# Mutating a nanobody against V-type ATP synthase subunit F

A proline in the first turn of a helix sits at the middle of this site on bacterial V-type ATP synthase subunit F. The helix also presents aliphatic side chains and two glutamates, and loops flank it. Our binder is a nanobody (VHH). Every structure here is modelled, and every effect comes from comparing computed interfaces, not from measurement.

Target sequence: MYKAAVIGDTASVSGFAALGLSVFCETESGRISKLINRLAANDFAVIYITEPAAVLVEDTIKKYRSSKLPAIVLIPAIDGNTGNGMRALHEAVEKAVGSDILNQKGA

Starting binder: EVQLVESGGGLVQPGRSLTLSCAASGFNLEKTLFGWYRQAPGKQRELVAAIQWTGSSYIDSVRGRFTISRDNAKNSIYLQMNSLRPEDTALYYCARYELRTGTIYRRAYWGQGTQVTVSS

Modelled complex:
């Protein structure tokens, strides 16, 4: 079983535990940056991060752009009003979990 | 044409509150990623908060004091700034982030800014 994490606001990420992901509800830039570095040092193959969280830690994400692991994959935050956003996020994560993680690090 | 117009700035005393507004036109807010950034005199611009749908994130120095929000009916993004400090003095800009393939967003549009000055 590969190790995968998701980082972001609680509403967007809390449901991913059912898919076997390690869930981290962090929305503050320093905490997110430290978390990414910690996960990279602990054999995580993929880190999903919501777009609002990712934009605040761009420099940290760039640090891993050339690394084989972890793959850092941006996902949209959910639309809290419909549930369609959660389903779309779950589908995207399920596809990414089932796909070749190294292709996300290409170039 | 896409436009972002910031307003709501002013001169306030330390400890007071302000609400900044960013009126967007020429596009739908729906799943667009927005941010507020600021530039103090002699400093580089910094992104202080970002929002997509209801998901929001902040830099550490505004934690618990600033809240970013959106109102889709008014096509507007807001920054509620509480417990203002002199170091919050800056020109504040609203930005719309353009999606890039993969991992990094870039800003595509921003307004002219609204000045916030916190002093006694």
């Amino acid at each position: 079983m590969y190790k995968a994490a998701v980082i972001g606001d609680t509403a967007s990420v809390s449901g991913f535990a059912a898919l076997g992901l390690s869930v981290f509800c962090e929305t503050e830039s320093g905490r997110i940056s430290k978390l990414i570095n910690r996960l990279a040092a602990n054999d995580f193959a993929v880190i999903y991060i919501t777009e609002p969280a990712a934009v605040l830690v761009e420099d940290t994400i760039k640090k891993y752009r050339s690394s084989k692991l972890p793959a850092i994959v941006l996902i949209p935050a959910i639309d809290g009003n419909t549930g369609n956003g959660m389903r779309a996020l779950h589908e995207a994560v399920e596809k990414a979990v089932g796909s070749d993680i190294l292709n996300q690090k290409g170039a | 044409e896409v436009q972002l117009v910031e307003s709501g700035g002013g001169l306030v005393q330390p400890g007071r509150s302000l609400t900044l507004s960013c009126a967007a036109s020429g596009f739908n807010l729906e799943k667009t990623l927005f941010g507020w950034y600021r530039q103090a005199p002699g400093k580089q611009r910094e992104l202080v908060a970002a929002i997509q749908w209801t998901g929001s994130s902040y830099i550490d120095s505004v934690r618990g004091r600033f809240t970013i929000s959106r109102d889709n009916a008014k096509n507007s993004i807001y920054l509620q700034m509480n417990s203002l400090r002199p170091e919050d003095t800056a020109l504040y800009y609203c930005a719309r982030y353009e999606l890039r393939t993969g991992t990094i967003y870039r800003r595509a549009y921003w307004g002219q800014g609204t000045q916030v000055t916190v002093s006694s």

Numbering runs sequentially along each chain and follows no antibody scheme, and the proline is target Pro52. The binder's CDR2 covers it and reaches the target loops around Thr27 and Ile78, while CDR3 lies along the helix. Each mutant is built on the baseline, the best design so far, and compared with it.

1. With Ile51 to Leu in CDR2 and Tyr97 to Phe in CDR3, predicted binding is about equivalent to the baseline, which stays. Either residue at binder position 51 only grazes target Pro52. Phe97 rests on target Val55 as the tyrosine does, suggesting that this contact needs no hydroxyl. Binder Tyr105 loses its packing on target Glu51 at no evident net cost.

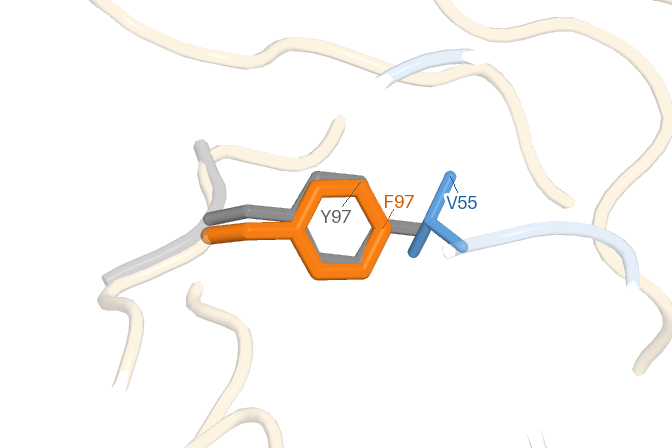
Binder Tyr97 to Phe beside target Val55, with the old side chain gray, the new one orange and the target blue. Throughout, dashed lines are the polar contacts of just the one model drawn; the discussion ignores those that don't recur across predictions.

2. The substitutions Ser56 to Lys in CDR2 and Tyr105 to Asn in CDR3 enhance predicted affinity, and both are carried forward. Their own contacts do not explain this: position 56 stays peripheral, and Asn105 gives up the tyrosine's packing on target Glu51 and Leu74. The benefit may be indirect, since binder Thr54 now packs against target Gly80 and hydrogen-bonds to the Ile78 backbone, while binder Asp60 bonds to the backbone of target Ser29.

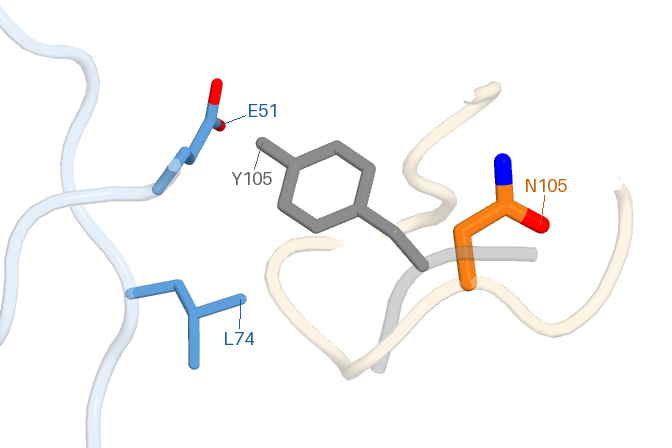
Binder Tyr105 to Asn, with target Glu51 and Leu74.

3. Were the binder to take on Leu33 to Tyr in CDR1 and Arg106 to Lys in CDR3, the expected result would be a large loss of binding, so neither is kept. Leu33 spans target Glu51, Pro52 and Val55, whereas tyrosine retains only Glu51, perhaps because its ring fits poorly against the helix. Lys106 loses a glancing contact with target Glu58, and binder Thr54 lets go of target Gly80.

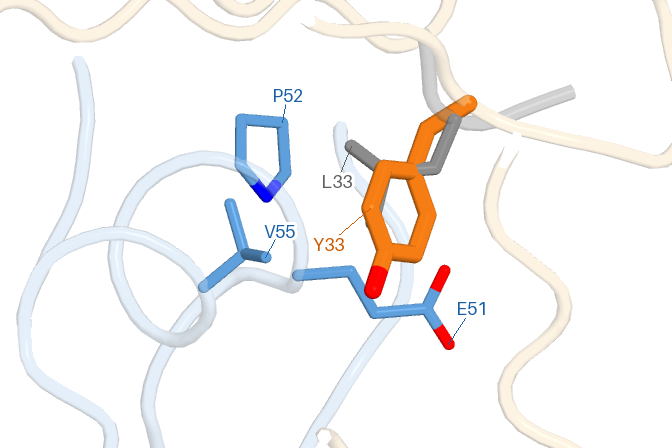
Binder Leu33 to Tyr, with target Glu51, Pro52 and Val55.

4. The mutant with Ser57 to Ala in CDR2 and Ile104 to Phe in CDR3 is predicted to bind more strongly, and becomes the baseline. Ala57 gives up a hydrogen bond to the backbone of target Ala53 but still nestles against Thr27, Pro52 and Leu56. Where Ile104 reaches target Ile61 and Leu74, Phe104 also covers Ala54, Val55 and Glu58. Burying more of this largely nonpolar patch is a plausible cause, though the two mutations are not tested separately.

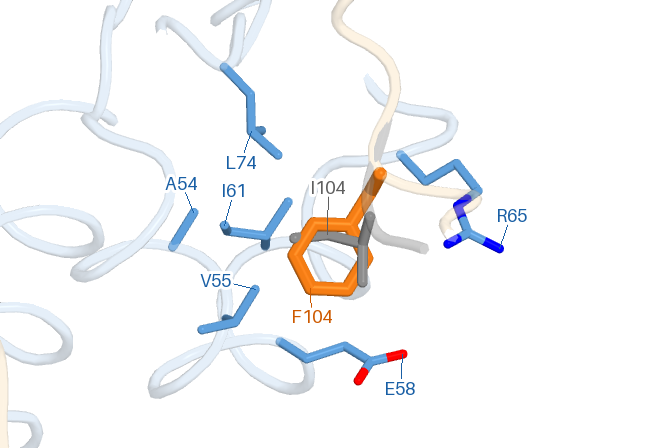
Binder Ile104 to Phe, with target Ala54, Val55, Glu58, Ile61, Arg65 and Leu74.

5. Within the binding loops, Trp53 to Gly, Thr54 to Gly and Arg106 to Lys together have a roughly neutral influence on computed binding, and the baseline stands. Most of the tryptophan's contact with target Ile78 and Asp79 goes. Gly54 bonds to target Ile78 backbone to backbone but loses Gly80, and binder Ala57 leaves target Leu56. A new salt bridge from Lys106 to target Glu58 may offset these losses, or the lost contacts may matter little.

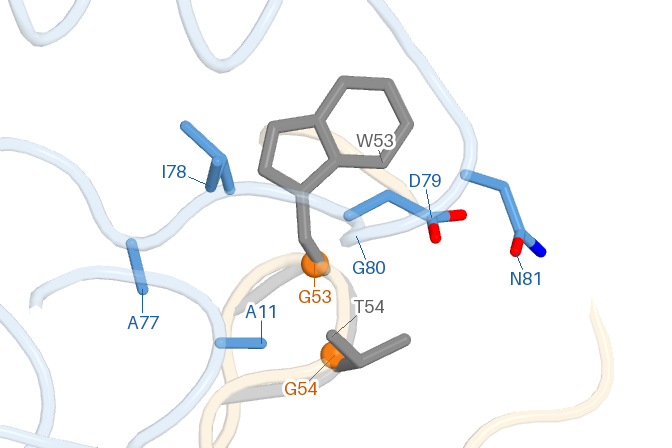
Binder Trp53 to Gly and Thr54 to Gly, with the target loop from Ala77 to Asn81.

6. Against the baseline, Lys56 to Thr with Ala57 to Ile is computed to be far worse, and is set aside. The mutant has no reliable placement on the target, so we can reason only from the old contacts. Lys56 merely brushes target Asp9 and Thr27, while Ala57 sits among target Thr27, Pro52 and Leu56. A side chain branching so near the backbone may not fit there.

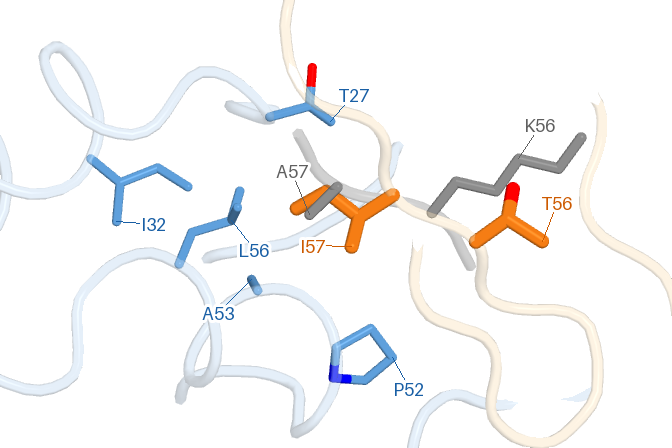
Binder Ala57 to Ile and Lys56 to Thr, with target Thr27, Ile32, Pro52, Ala53 and Leu56.

7. The substitutions Lys56 to Thr, Leu99 to Val and Asn105 to Pro raise modelled affinity, and all three enter the baseline. Thr56 remains at the edge of the interface, and in CDR3 Val99 keeps the leucine's contact with target Glu51. Pro105 settles on target Val55 and Leu74, where asparagine has no lasting contact. This nonpolar packing, and perhaps a stiffer loop, may outweigh the contacts that binder Ile59 and Asp60 lose with target Ser29. Since Thr56 is tolerated here, Ile57 is the likelier culprit in mutant 6.

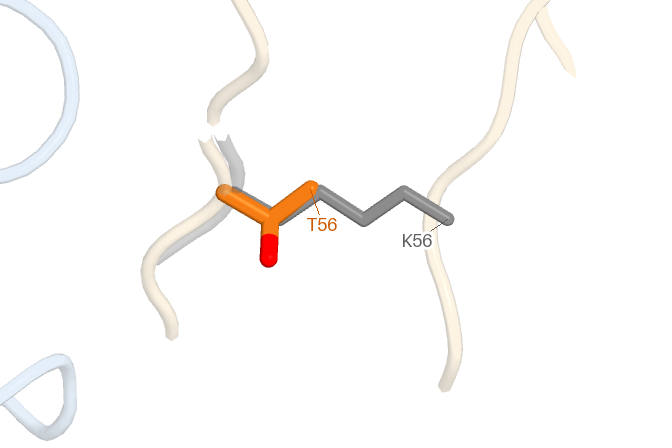
Binder Lys56 to Thr, with no target residue near enough to draw.

8. If the binder took on Gly55 to Lys and Tyr58 to Arg in CDR2, predicted binding would fall sharply, so the baseline holds. Arg58 preserves the main-chain hydrogen bonds to target Thr27 and Ser29. Gly55 lightly touches target Asp9, Pro52, Ala77 and Ile78; lysine presses on Asp9 and Ala77 without forming a salt bridge, and binder Thr54 loses its bond to target Gly80. The added side chain may crowd this part of the loop.

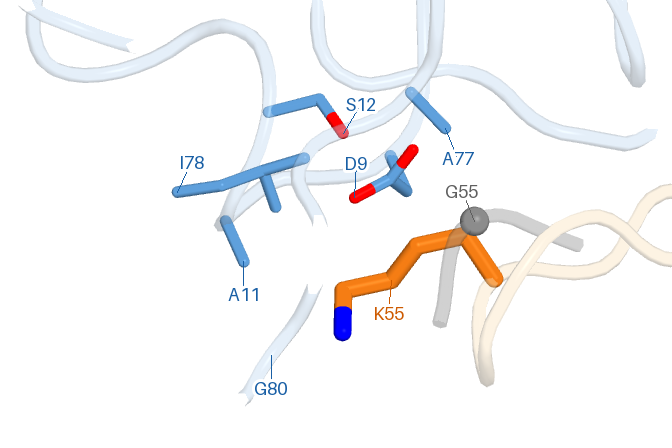
Binder Gly55 to Lys, with target Asp9, Ala77, Ile78 and Gly80 among the residues drawn.

9. A binder carrying Leu33 to Asn, Tyr97 to Arg and Phe104 to Tyr is expected to bind far more weakly than the baseline, and is dropped. It docks differently, with Asn33 hydrogen-bonded to target Glu51 and Arg97 forming salt bridges to target Glu51 and Glu58. In exchange, position 33 leaves target Pro52, position 97 leaves target Val55, and Tyr104 holds none of the phenylalanine's patch. These polar pairings appear to be a poor trade for nonpolar packing.

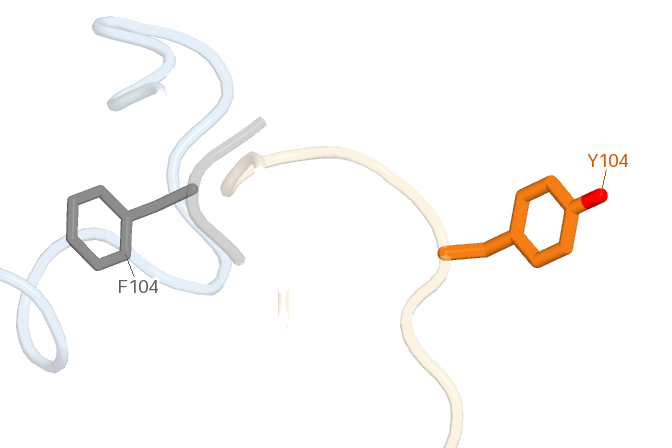
Binder Phe104 to Tyr, with the old binder laid onto the new pose and no target residue near enough to draw.

10. Within CDR2, Ala50 to Gly, Thr54 to Ser and Ile59 to Val disfavor predicted binding and are not kept. Each removes one carbon and loosens a contact, with target Pro52, Gly80 and Leu56 respectively. Ser54 retains the hydrogen bonds to the target backbone at Ile78 and Gly80, so thinner packing is the likely cost, even though binder Ala57 picks up target Ala53.

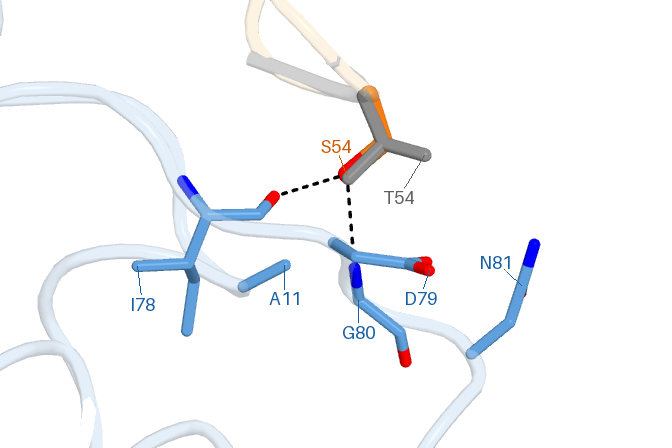
Binder Thr54 to Ser, with target Ala11 and the loop from Ile78 to Asn81.

11. With Ala50 to Leu, Thr56 to Arg and Ala57 to His, computed binding is worse than the baseline, which is unchanged. Leu50 extends from target Pro52 to Val55 and Leu56, His57 adds target Ala53, and Arg56 stays marginal. Binder Trp53 and Pro105 also gain contacts, but binder Leu33 and Gln52 both lose target Glu51, including the glutamine's hydrogen bond. The extra bulk may shift the binder on the helix.

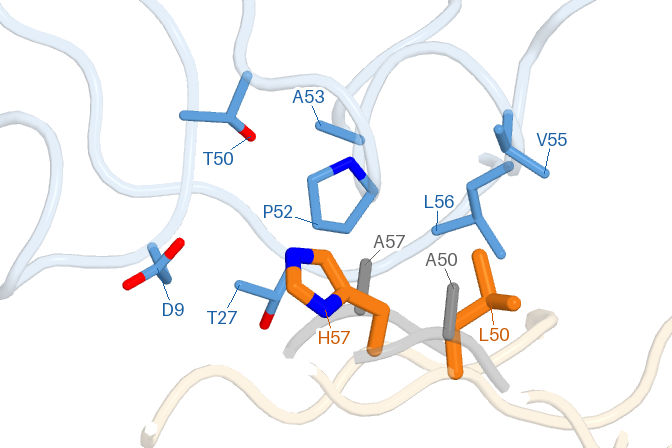
Binder Ala57 to His and Ala50 to Leu, with target residues including Thr27, Pro52, Ala53, Val55 and Leu56.

12. The substitutions Ile51 to Val, Thr54 to Asn and Gly55 to Pro greatly reduce predicted affinity and are discarded. Pro55 leans on target Asp9 and Ala77, but Asn54 makes none of the threonine's bonds to target Ile78 and Gly80. Val51 loses a faint contact with target Pro52, and the backbone of binder Asp60 releases target Ser29. Proline allows far fewer backbone conformations than glycine and may reshape the loop.

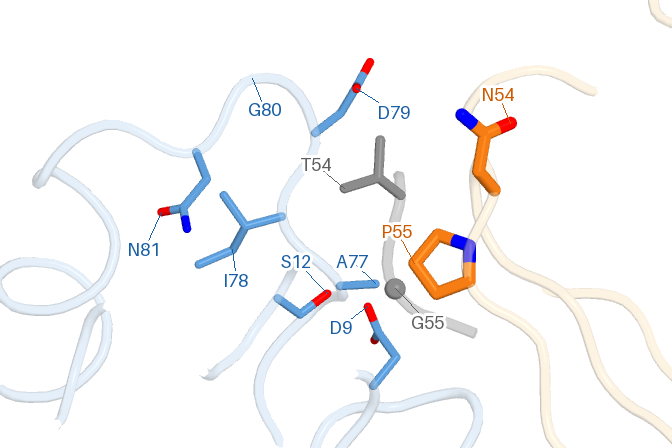
Binder Gly55 to Pro and Thr54 to Asn, with target Asp9, Ser12 and the loop from Ala77 to Asn81.

13. Were the binder to adopt Ala50 to Trp and Trp53 to Arg, modelled binding would weaken, so the baseline remains. The pose changes, with Trp50 reaching target Asp9 and Ala77 as well as Pro52. Arg53 loses the tryptophan's hold on target Ile78 and Asp79 and forms no salt bridge with the aspartate. An indole at position 50 is probably too large for the original arrangement.

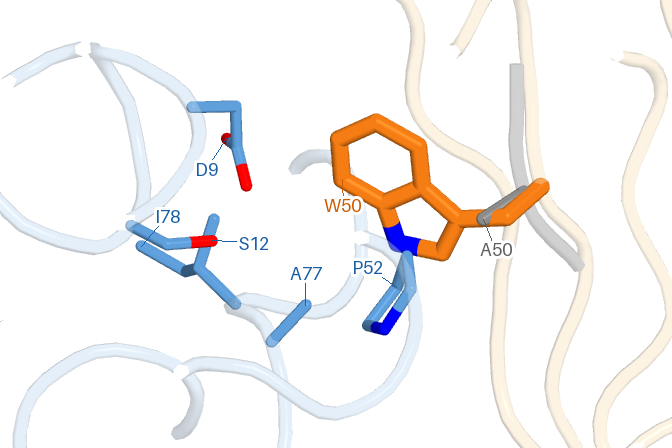
Binder Ala50 to Trp, with the old binder laid onto the new pose beside target Asp9, Ser12, Pro52, Ala77 and Ile78.

14. The mutant with Val99 to Ile and Pro105 to Asp is predicted to bind more weakly than the baseline and is not retained. Ile99 adds target Leu74, binder Leu33 gains target Val55, and binder Arg106 forms a salt bridge with target Glu58. However, Asp105 abandons target Val55 and Leu74, binder Tyr97 also leaves Val55, and binder Thr54 loses its bond to target Gly80. A carboxylate probably suits this nonpolar spot on an acidic helix less well than proline does.

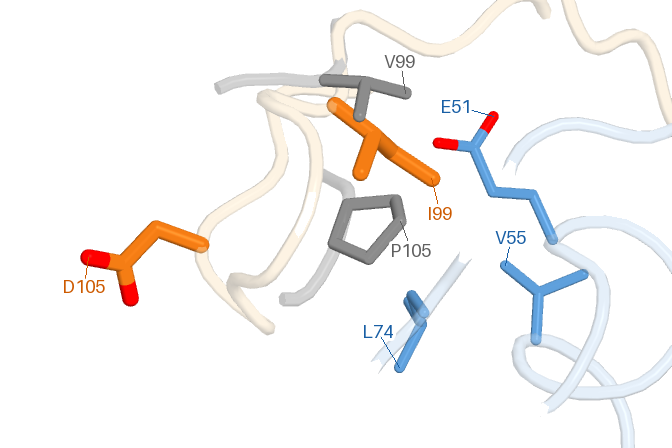
Binder Val99 to Ile and Pro105 to Asp, with target Glu51, Val55 and Leu74.

15. Within the binding surface, Gly55 to Leu, Ala57 to Val and Phe104 to Lys strongly disfavor computed binding, and the baseline stays. No dependable pose emerges, so the new contacts are unknown. Any of three changes could contribute: bulk where glycine lies by target Asp9 and Ala77, branching where alanine meets target Pro52, or charge where phenylalanine covers target Ile61 and Leu74.

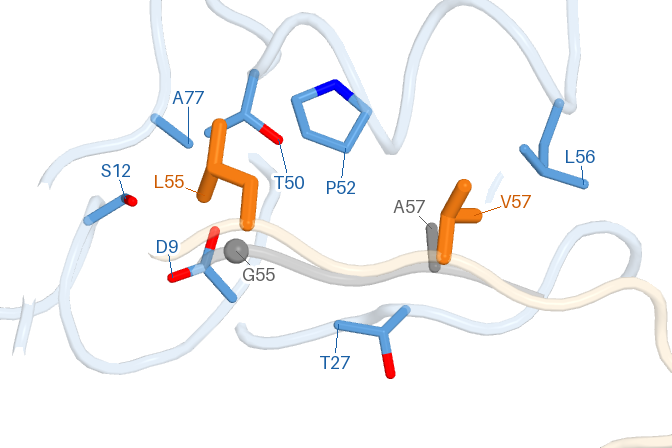
Binder Ala57 to Val and Gly55 to Leu, laid onto the earlier design's pose with target residues including Asp9, Thr27, Pro52, Leu56 and Ala77.

16. Relative to the baseline, Glu98 to Asp with Pro105 to Thr is predicted to be far worse, and is not carried forward. Neither acid at CDR3 position 98 holds a contact with the target. Thr105 loses target Val55 and Leu74, and binder Thr54 loses its bond to target Gly80, although binder Asp60 gains contacts with target Glu28 and Ser29. The contacts hardly explain so large a drop; a change in CDR3 shape is possible.

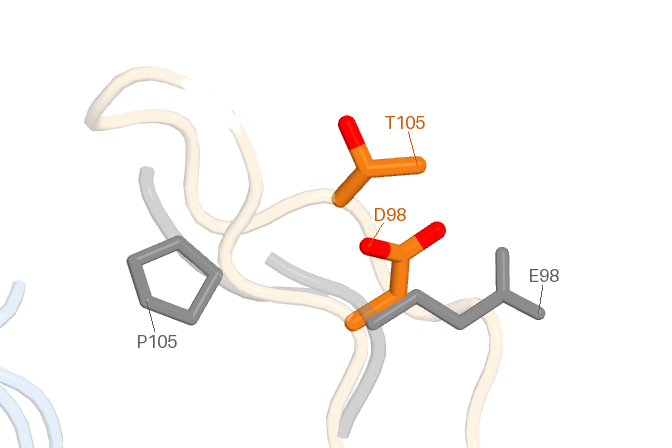
Binder Pro105 to Thr and Glu98 to Asp, with the old binder laid onto the new pose and no target residue near enough to draw.

The best design overall is mutant 7, which has a confidently modelled interface and is predicted to bind far better than the start. Its net mutations are Ser56 to Thr, Ser57 to Ala, Leu99 to Val, Ile104 to Phe and Tyr105 to Pro.

Final binder: EVQLVESGGGLVQPGRSLTLSCAASGFNLEKTLFGWYRQAPGKQRELVAAIQWTGTAYIDSVRGRFTISRDNAKNSIYLQMNSLRPEDTALYYCARYEVRTGTFPRRAYWGQGTQVTVSS

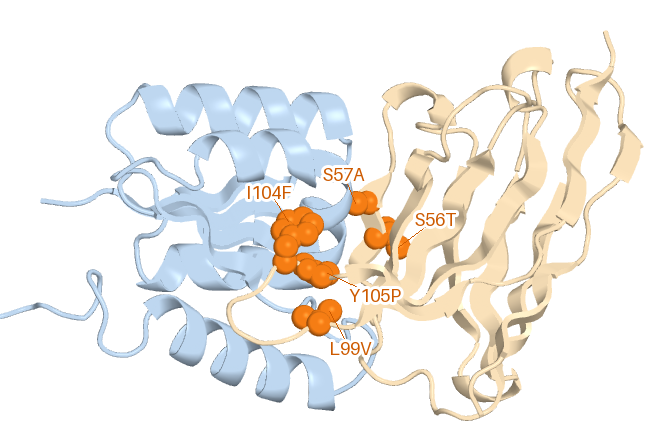
The whole final complex, with the target pale blue, the binder pale orange and the side chains that differ from the start as orange spheres.

Because every mutant combines mutations, the preferences of single positions are inferences. The predictions favor nonpolar cover for the target's helix and neighboring Leu74: binder Phe104 across the patch from Ala54 to Ile61, Pro105 beside it, an aromatic ring at 97 on target Val55, and Leu33 on target Glu51 and Pro52. Around that proline they favor alanine at binder positions 50 and 57 and glycine at 55.

The favored polar contacts mostly use the target's backbone. Binder Tyr58 pairs main chain to main chain with target Thr27 and Ser29, binder Gln52 links target Ala77 with the Glu51 side chain, and binder Thr54 reaches target Ile78 and Gly80, although one mutant does without the Gly80 bond at no clear net cost.

The predictions argue against adding a side chain at binder position 55, bulk at 50, branched or large residues at 57, and polar replacements for Leu33, Phe104 or Pro105. On this target, a new salt bridge or a wider set of contacts is not expected to help if it comes at the expense of the close fit against the helix.